# Minibinder substitutions against a globin domain-containing protein

The target is a bacterial globin domain-containing protein.

Target sequence: MNFMSKLYGFLTLGRTALLPMPSAESKVDGSISARQAWLVQSSWKHVRPIADQAATLFYDKLFELDPSIKPLFAHTEMKEQQKKLMQTMTVVVNGLNRLDKMVPAVQALGKRHIDYGVQADHYSTVGAALLWTLQQGLGEAFTPEVEEAWSVTYTVLAGTMQGAAAEVTV

Starting binder: MFYFFFDFIFGEAIPLIKRLKREGKLTRKTARKISRKKLRFAKSIFGDMNEDLFQEFKRDFPLEKLVDEIFKWAEER

In silico complex, binder last:
């Protein structure tokens, strides 16, 4: 069974925080816990020294997983875009402690992506490429707990983008 | 079209940028006002937690470079 099947199974299991819906001490659906934010931020520090390599791996994997995404970048200078992606990721990751201040920006990002032709299943492919890239860049440091923290974080951010996008298309 | 940087940093200001362009009022002066607000946004979301990262962002995206990004985006439109 291929990498995509394993990743989708993992994302489904991560989303199946169908573990009993939370008591007061558990995070509600759509939340990133303080420990999860810290794990994402801490592991990102190890990716930063290899940011150029990570950006290349990400886009190469993204286009391998779904070649139909590549035309969405047809008028983009890819080397500059790769660097800006990594800088944007750094802002987002290190801003996770102030997600409340980032929500409007994340929502605006989601609304703009509809105009660019981005579809709901593209978010799944992006998530798969991201997690794969982190596995390559972090190696043994990409433990199951770190992987879950990234998966939850991506799910919350992508869900915020998709929720905002759904408001536009209704 | 995954313009993550522009859409994330300037996304809330895009309606204003479009209006200014349509009205012939998108100038370097008006773009600076927008860009200063976005520098304050970047400071607010992670300067409290990691001032070194805010200074790194500011070094990579000084005010006039943010202005240049607005005009690059507007030219594509």
């Amino acid at each position: 069974m291929n990498f995509m099947s394993k990743l989708y199974g993992f994302l489904t299991l991560g989303r199946t925080a169908l573990l009993p819906m939370p008591s007061a001490e558990s995070k509600v659906d759509g939340s990133i816990s303080a420990r999860q934010a810290w794990l994402v931020q801490s592991s990102w520090k190890h990716v930063r020294p290899i940011a150029d390599q990570a950006a290349t791996l990400f886009y190469d994997k993204l286009f391998e997983l779904d070649p139909s995404i590549k035309p969405l970048f047809a008028h983009t200078e890819m080397k500059e875009q790769q660097k800006k992606l990594m800088q944007t990721m750094t802002v987002v990751v290190n801003g996770l402690n102030r997600l409340d201040k980032m929500v409007p920006a994340v929502q605006a990002l989601g609304k703009r992506h509809i105009d660019y032709g981005v579809q709901a299943d593209h978010y799944s492919t992006v998530g798969a490429a991201l997690l794969w890239t982190l596995q390559q860049g972090l190696g043994e440091a990409f433990t199951p707990e770190v992987e879950e923290a990234w998966s939850v974080t991506y799910t919350v951010l992508a869900g915020t983008m998709q929720g905002a996008a759904a408001e536009v298309t209704v | 079209m995954f313009y993550f940087f522009f859409d994330f940093i300037f996304g809330e200001a895009i309606p204003l940028i479009k209006r200014l362009k349509r009205e012939g009022k998108l100038t370097r002066k008006t773009a600076r006002k927008i860009s200063r607000k976005k520098l304050r946004f970047a400071k607010s979301i992670f300067g409290d937690m990691n001032e070194d990262l805010f200074q790194e962002f500011k070094r990579d995206f000084p005010l006039e470079k943010l202005v240049d990004e607005i005009f690059k985006w507007a030219e594509e439109r």

All structures and binding outcomes here are computer predictions, and none has been measured.

## Step 1: Asp60Phe

Binder Asp60 lies in helix 3. The starting design, which is the first parent, has no reliable placement on the target, so its contacts are unknown. Predicted affinity following Asp60Phe turns out lower. The variant cannot be placed reliably either, so contacts offer no explanation.

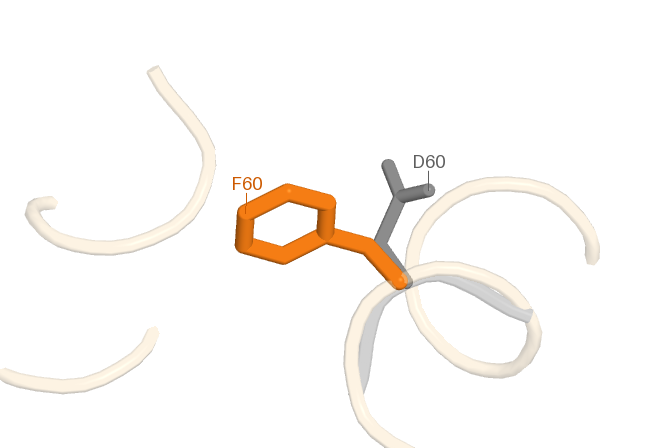
Asp60Phe, with the parent overlaid on the new pose and no target residue near enough to draw; close-ups show old side chains in gray, new ones in orange and target residues in blue. Here and below, any dashes link polar atoms that lie close in one sampled model; some don't hold up in repeat predictions, and the text doesn't count them.

## Step 2: Asp7Met

Methionine replaces an aspartate with no known partners in binder helix 1. The computed binding verdict on Asp7Met: worsened. The pose remains uncertain, and the parent keeps Asp7.

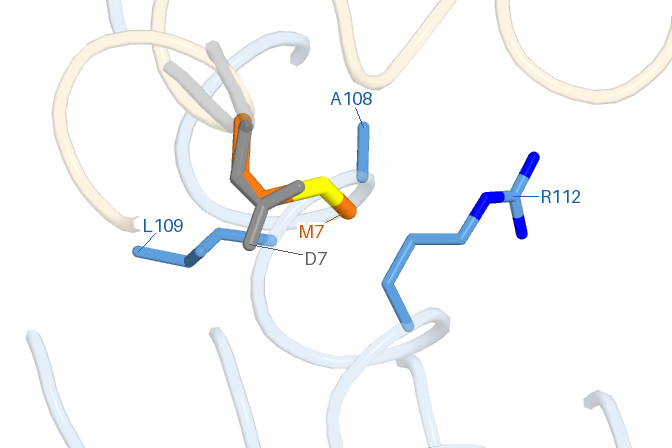
Asp7Met near target Ala108, Leu109 and Arg112, with the parent overlaid on the new pose.

## Step 3: Ser35Thr

This substitution adds a methyl group to Ser35 in binder helix 2. Once it is introduced, the design becomes a weaker predicted binder, still without a dependable pose. Threonine's branched side chain may suit the helix less well.

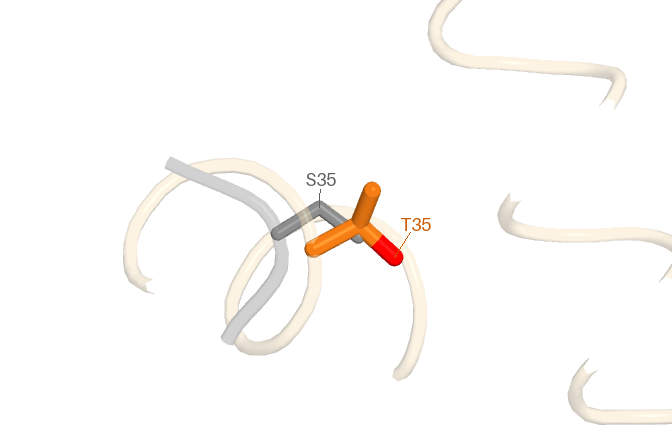
Ser35Thr, with no target residue close enough to show.

## Step 4: Phe8Leu

Binder Phe8, in helix 1, trades its ring for a smaller hydrophobic group. The modelled interface after Phe8Leu is plausibly about as stable as before. No contacts can be trusted, and the parent stays.

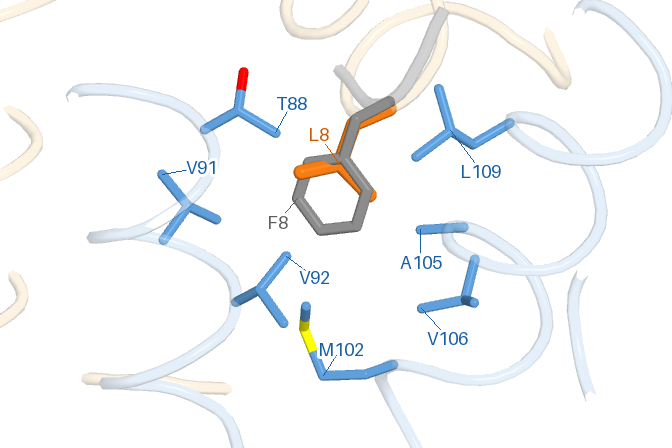
Phe8Leu among target Thr88, Val92, Met102 and Ala105.

## Step 5: Phe57Val

Valine shortens the side chain at position 57 in binder helix 3. Against the target, Phe57Val makes for a worse predicted binder. Lost hydrophobic bulk may matter, though the pose is too uncertain to show where.

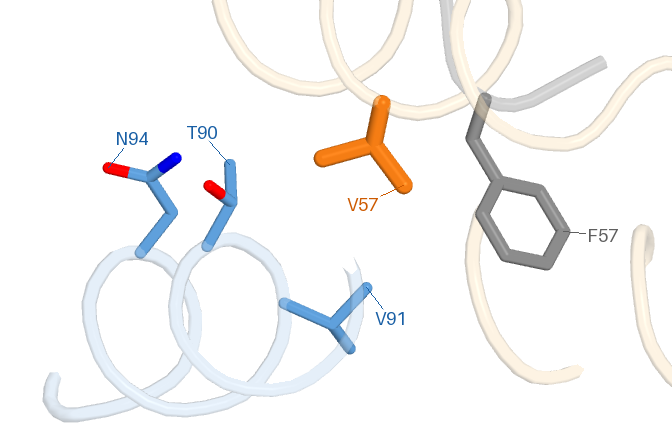
Phe57Val with target Thr90, Val91 and Asn94.

## Step 6: Phe5Arg

A positive charge replaces an aromatic ring in binder helix 1. Given Phe5Arg, predicted binding drops. The binder's placement is unresolved, leaving the cause open.

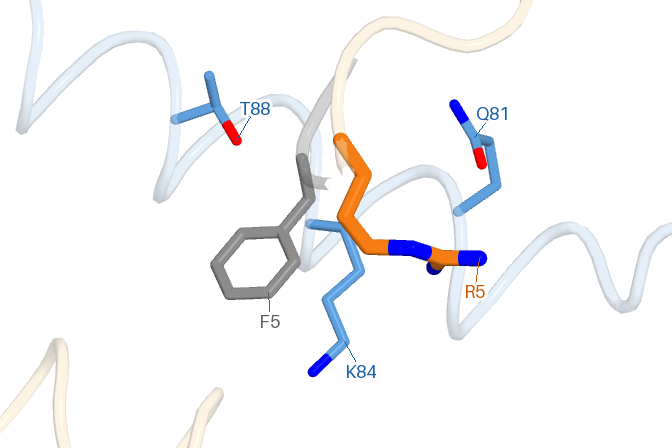
Phe5Arg with target Gln81, Lys84 and Thr88.

## Step 7: Glu56Leu + Phe57Tyr

Binder helix 3 loses a charge at position 56 and gains a hydroxyl at 57. Computed affinity following the pair turns out lower. There is no credible pose, and neither substitution can be blamed alone.

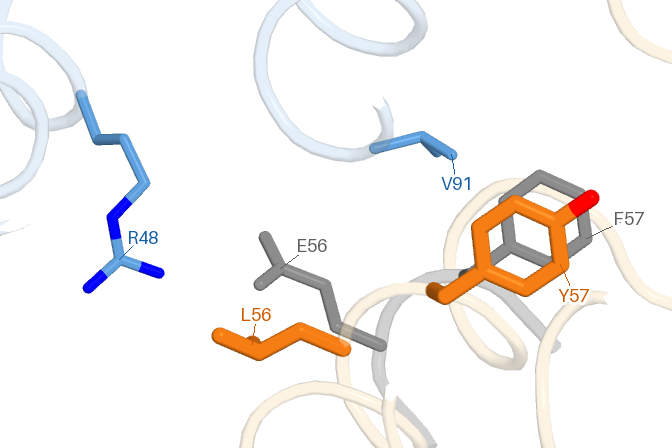
Glu56Leu + Phe57Tyr with target Arg48 and Val91.

## Step 8: Met1Phe + Asp60Glu

The binder's first residue becomes aromatic, and its helix 3 aspartate lengthens by one carbon. The verdict on predicted binding: worsened. Contacts remain undefined and cannot separate the two effects.

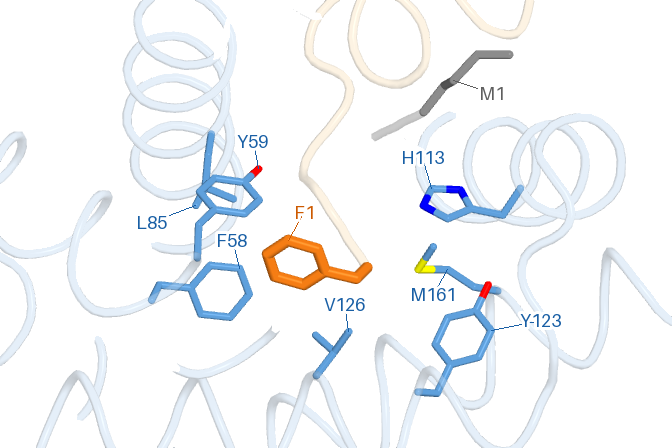
Met1Phe near target Phe58, Tyr59, Leu85 and Val126, with the parent overlaid on the new pose.

## Step 9: Phe61Val + Glu69Lys

Binder loop residue Phe61 shrinks, while Glu69 in helix 4 reverses its charge. With both introduced, the design is expected to bind more weakly. No settled pose explains why, and the starting design remains the parent.

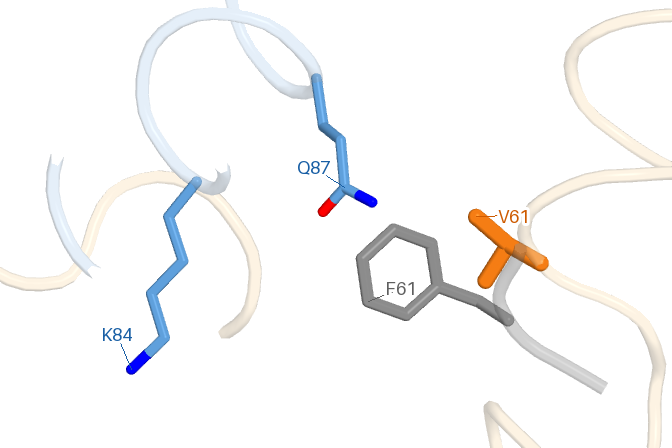
Phe61Val with target Lys84 and Gln87.

## Step 10: Ile45Leu + Phe46Leu

Two neighbours in binder helix 2, neither with assignable contacts, become leucines. The modelled interface after this pair is plausibly far more stable, and the variant becomes the parent.

The binder now adopts a defined pose. Its Leu45 rests against target Val91, Gly95 and Met102, with a hydrogen bond between the backbones of Leu45 and Gly95. Binder Leu46 meets target Thr90, Val91 and Asn94. Leucine favors helices and branches farther from the backbone than isoleucine, and it is smaller than phenylalanine. The pair may therefore fit this largely nonpolar patch better, although the credit cannot be divided between them.

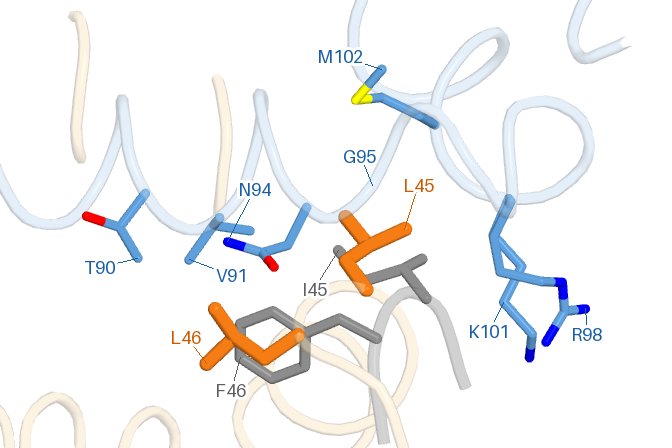
Ile45Leu + Phe46Leu with target Thr90, Val91, Asn94, Gly95 and Met102.

## Step 11: Phe57Ile

In the new parent, Phe57 of helix 3 lies against target Gln87 and Val91. Phe57Ile makes for a far worse binder in the prediction and is set aside.

Isoleucine only grazes those two residues. Elsewhere, binder Ser44 loses target Lys101, binder Leu46 loses target Thr90, and the backbone bond to target Gly95 disappears. Binder Phe2, Tyr3 and Asn50 gain contacts with target His113, Tyr116 and Asn94 respectively, without making up the loss. The ring probably supplies reach that holds the wider interface in position, consistent with the earlier decline with valine.

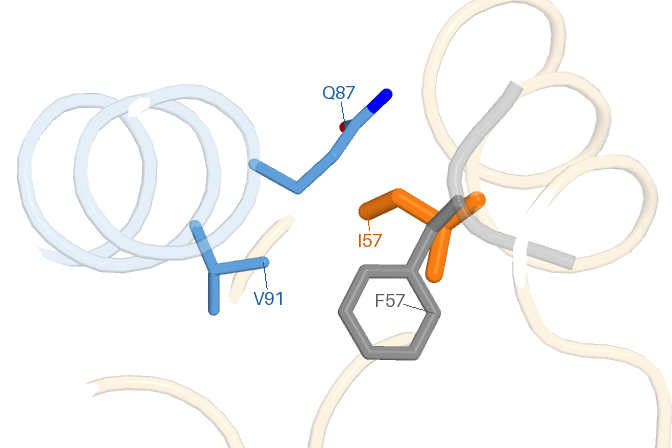
Phe57Ile with target Gln87 and Val91.

## Step 12: Met49Glu

Met49 sits in a binder loop and has no persistent target contact. Given Met49Glu, predicted binding rises, and the substitution is carried forward.

Glu49 forms a salt bridge with target Arg98. The backbone of binder Leu45 also bonds to that arginine, as Leu45 gives up its contacts with target Gly95. Binder Phe4 picks up target Met89, while binder Ser44 leaves target Lys101. The likely benefit is that an otherwise idle position now pairs with a positive charge on a target loop.

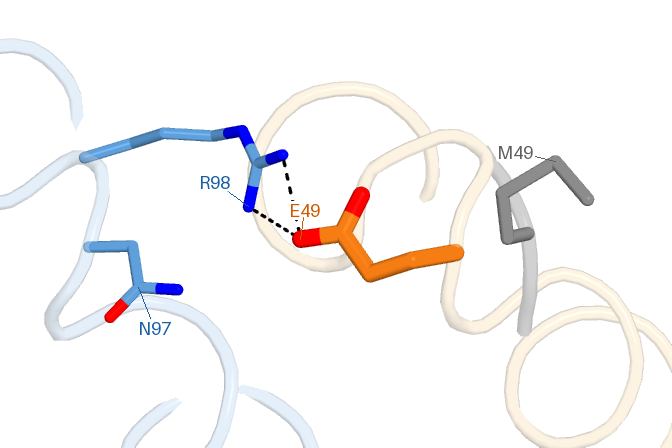
Met49Glu with target Asn97 and Arg98.

## Step 13: Met1Phe + Lys18Trp

Binder Met1 touches target Leu72, whereas Lys18 in binder helix 1 has no lasting partner on the target. Predicted affinity following the pair turns out lower, so the parent stands.

Phe1 merely brushes target Tyr59, Gln81 and Val126, and Trp18 finds no regular contact. Losing the methionine's packing could be responsible, as could placing a bulky hydrophobic group outside the interface.

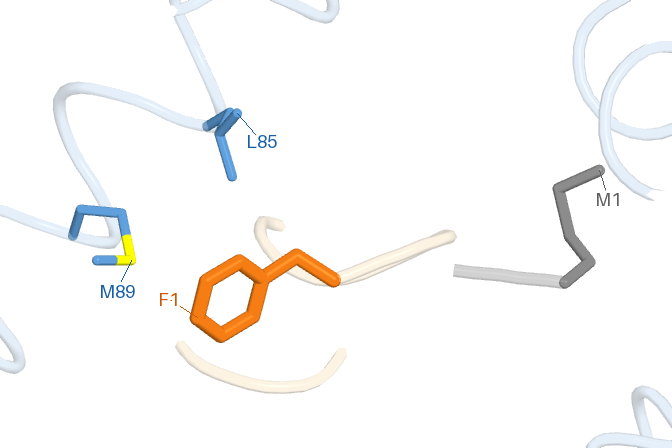
Met1Phe near target Leu85 and Met89, with the parent overlaid on the new pose.

## Step 14: Ala42Val

Ala42 in binder helix 2 only just reaches target Val91. The computed binding verdict on Ala42Val: improved. This variant becomes the parent.

Val42 now sits against Val91, although binder Leu46 loses its packing with target Val91 and Asn94. The two added methyl groups probably fill space that alanine leaves empty.

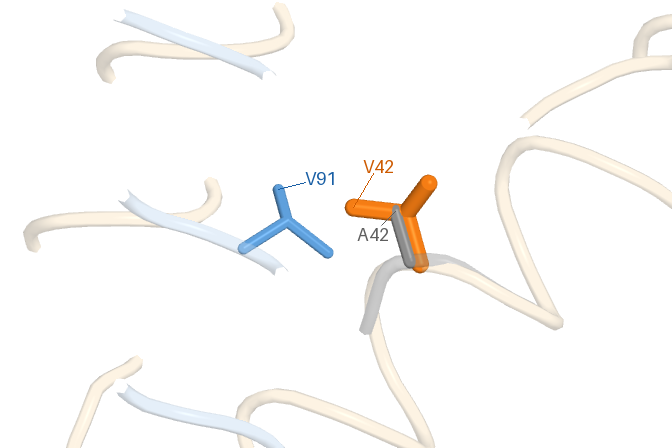
Ala42Val beside target Val91.

## Step 15: Glu12Tyr + Glu56Asp

Binder Glu12 in helix 1 leans on target Pro104, and binder Glu56 in helix 3 forms a salt bridge with target Arg48. Once both substitutions are introduced, the design becomes a weaker predicted binder, and neither is kept.

Tyr12 and Asp56 preserve those same interactions. Binder Leu53 gains target Arg48, while binder Phe4 loses target Leu85. That lost hydrophobic contact may contribute, but the contacts do not clearly explain the decline.

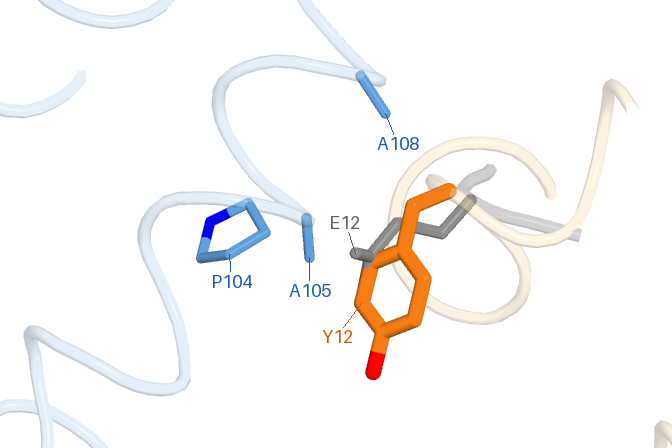
Glu12Tyr with target Pro104, Ala105 and Ala108.

## Step 16: Phe71Leu

Phe71 in binder helix 4 makes no sustained contact with the target. The modelled interface after Phe71Leu is plausibly about as stable as before, and the parent is retained.

Leu71 also stays out of the interface, which probably explains the tolerance. Binder Lys72 is no longer close to the like-charged target Lys84, with no evident benefit.

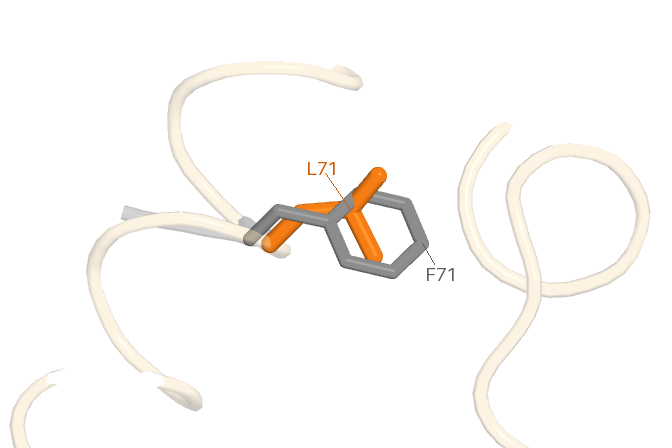
Phe71Leu, with no target residue within drawing range.

## The resulting design and what the target favors

The best design carries Ala42Val + Ile45Leu + Phe46Leu + Met49Glu. It is predicted to bind far better than the start, with a confidently modelled interface.

Final binder: MFYFFFDFIFGEAIPLIKRLKREGKLTRKTARKISRKKLRFVKSLLGDENEDLFQEFKRDFPLEKLVDEIFKWAEER

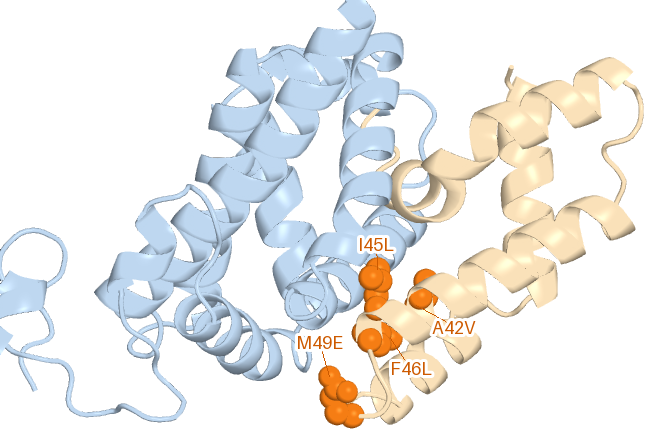
The whole final complex, with the target pale blue, the binder pale orange and side chains that differ from the start as orange spheres.

The predictions favor well-fitted hydrophobic side chains around target Val91: valine at binder position 42, the leucine pair at 45 and 46, and phenylalanine at 57. Beside this patch, they favor glutamate at binder position 49 to pair with target Arg98, which also bonds to the backbones of binder residues 44 to 46.

Binder helix 1 extends the modelled interface. Its Phe4 contacts target Leu85, Thr88 and Leu109, and its Phe8 contacts target Thr88, Val92, Met102 and Ala105, though leucine at 8 is about neutral in the starting design. Binder Asp7 and, in helix 3, Asp60 hydrogen-bond to target Tyr116 and Gln87 respectively, suggesting that both positions suit a short hydrogen-bond acceptor.

Above all, the predictions disfavor smaller, branched replacements for binder Phe57. They also argue against hydrophobic replacements for Asp7 or Asp60 and against arginine at binder position 5, which ends up beside target Lys84. These last cautions are less secure, because they come from variants without a reliable pose.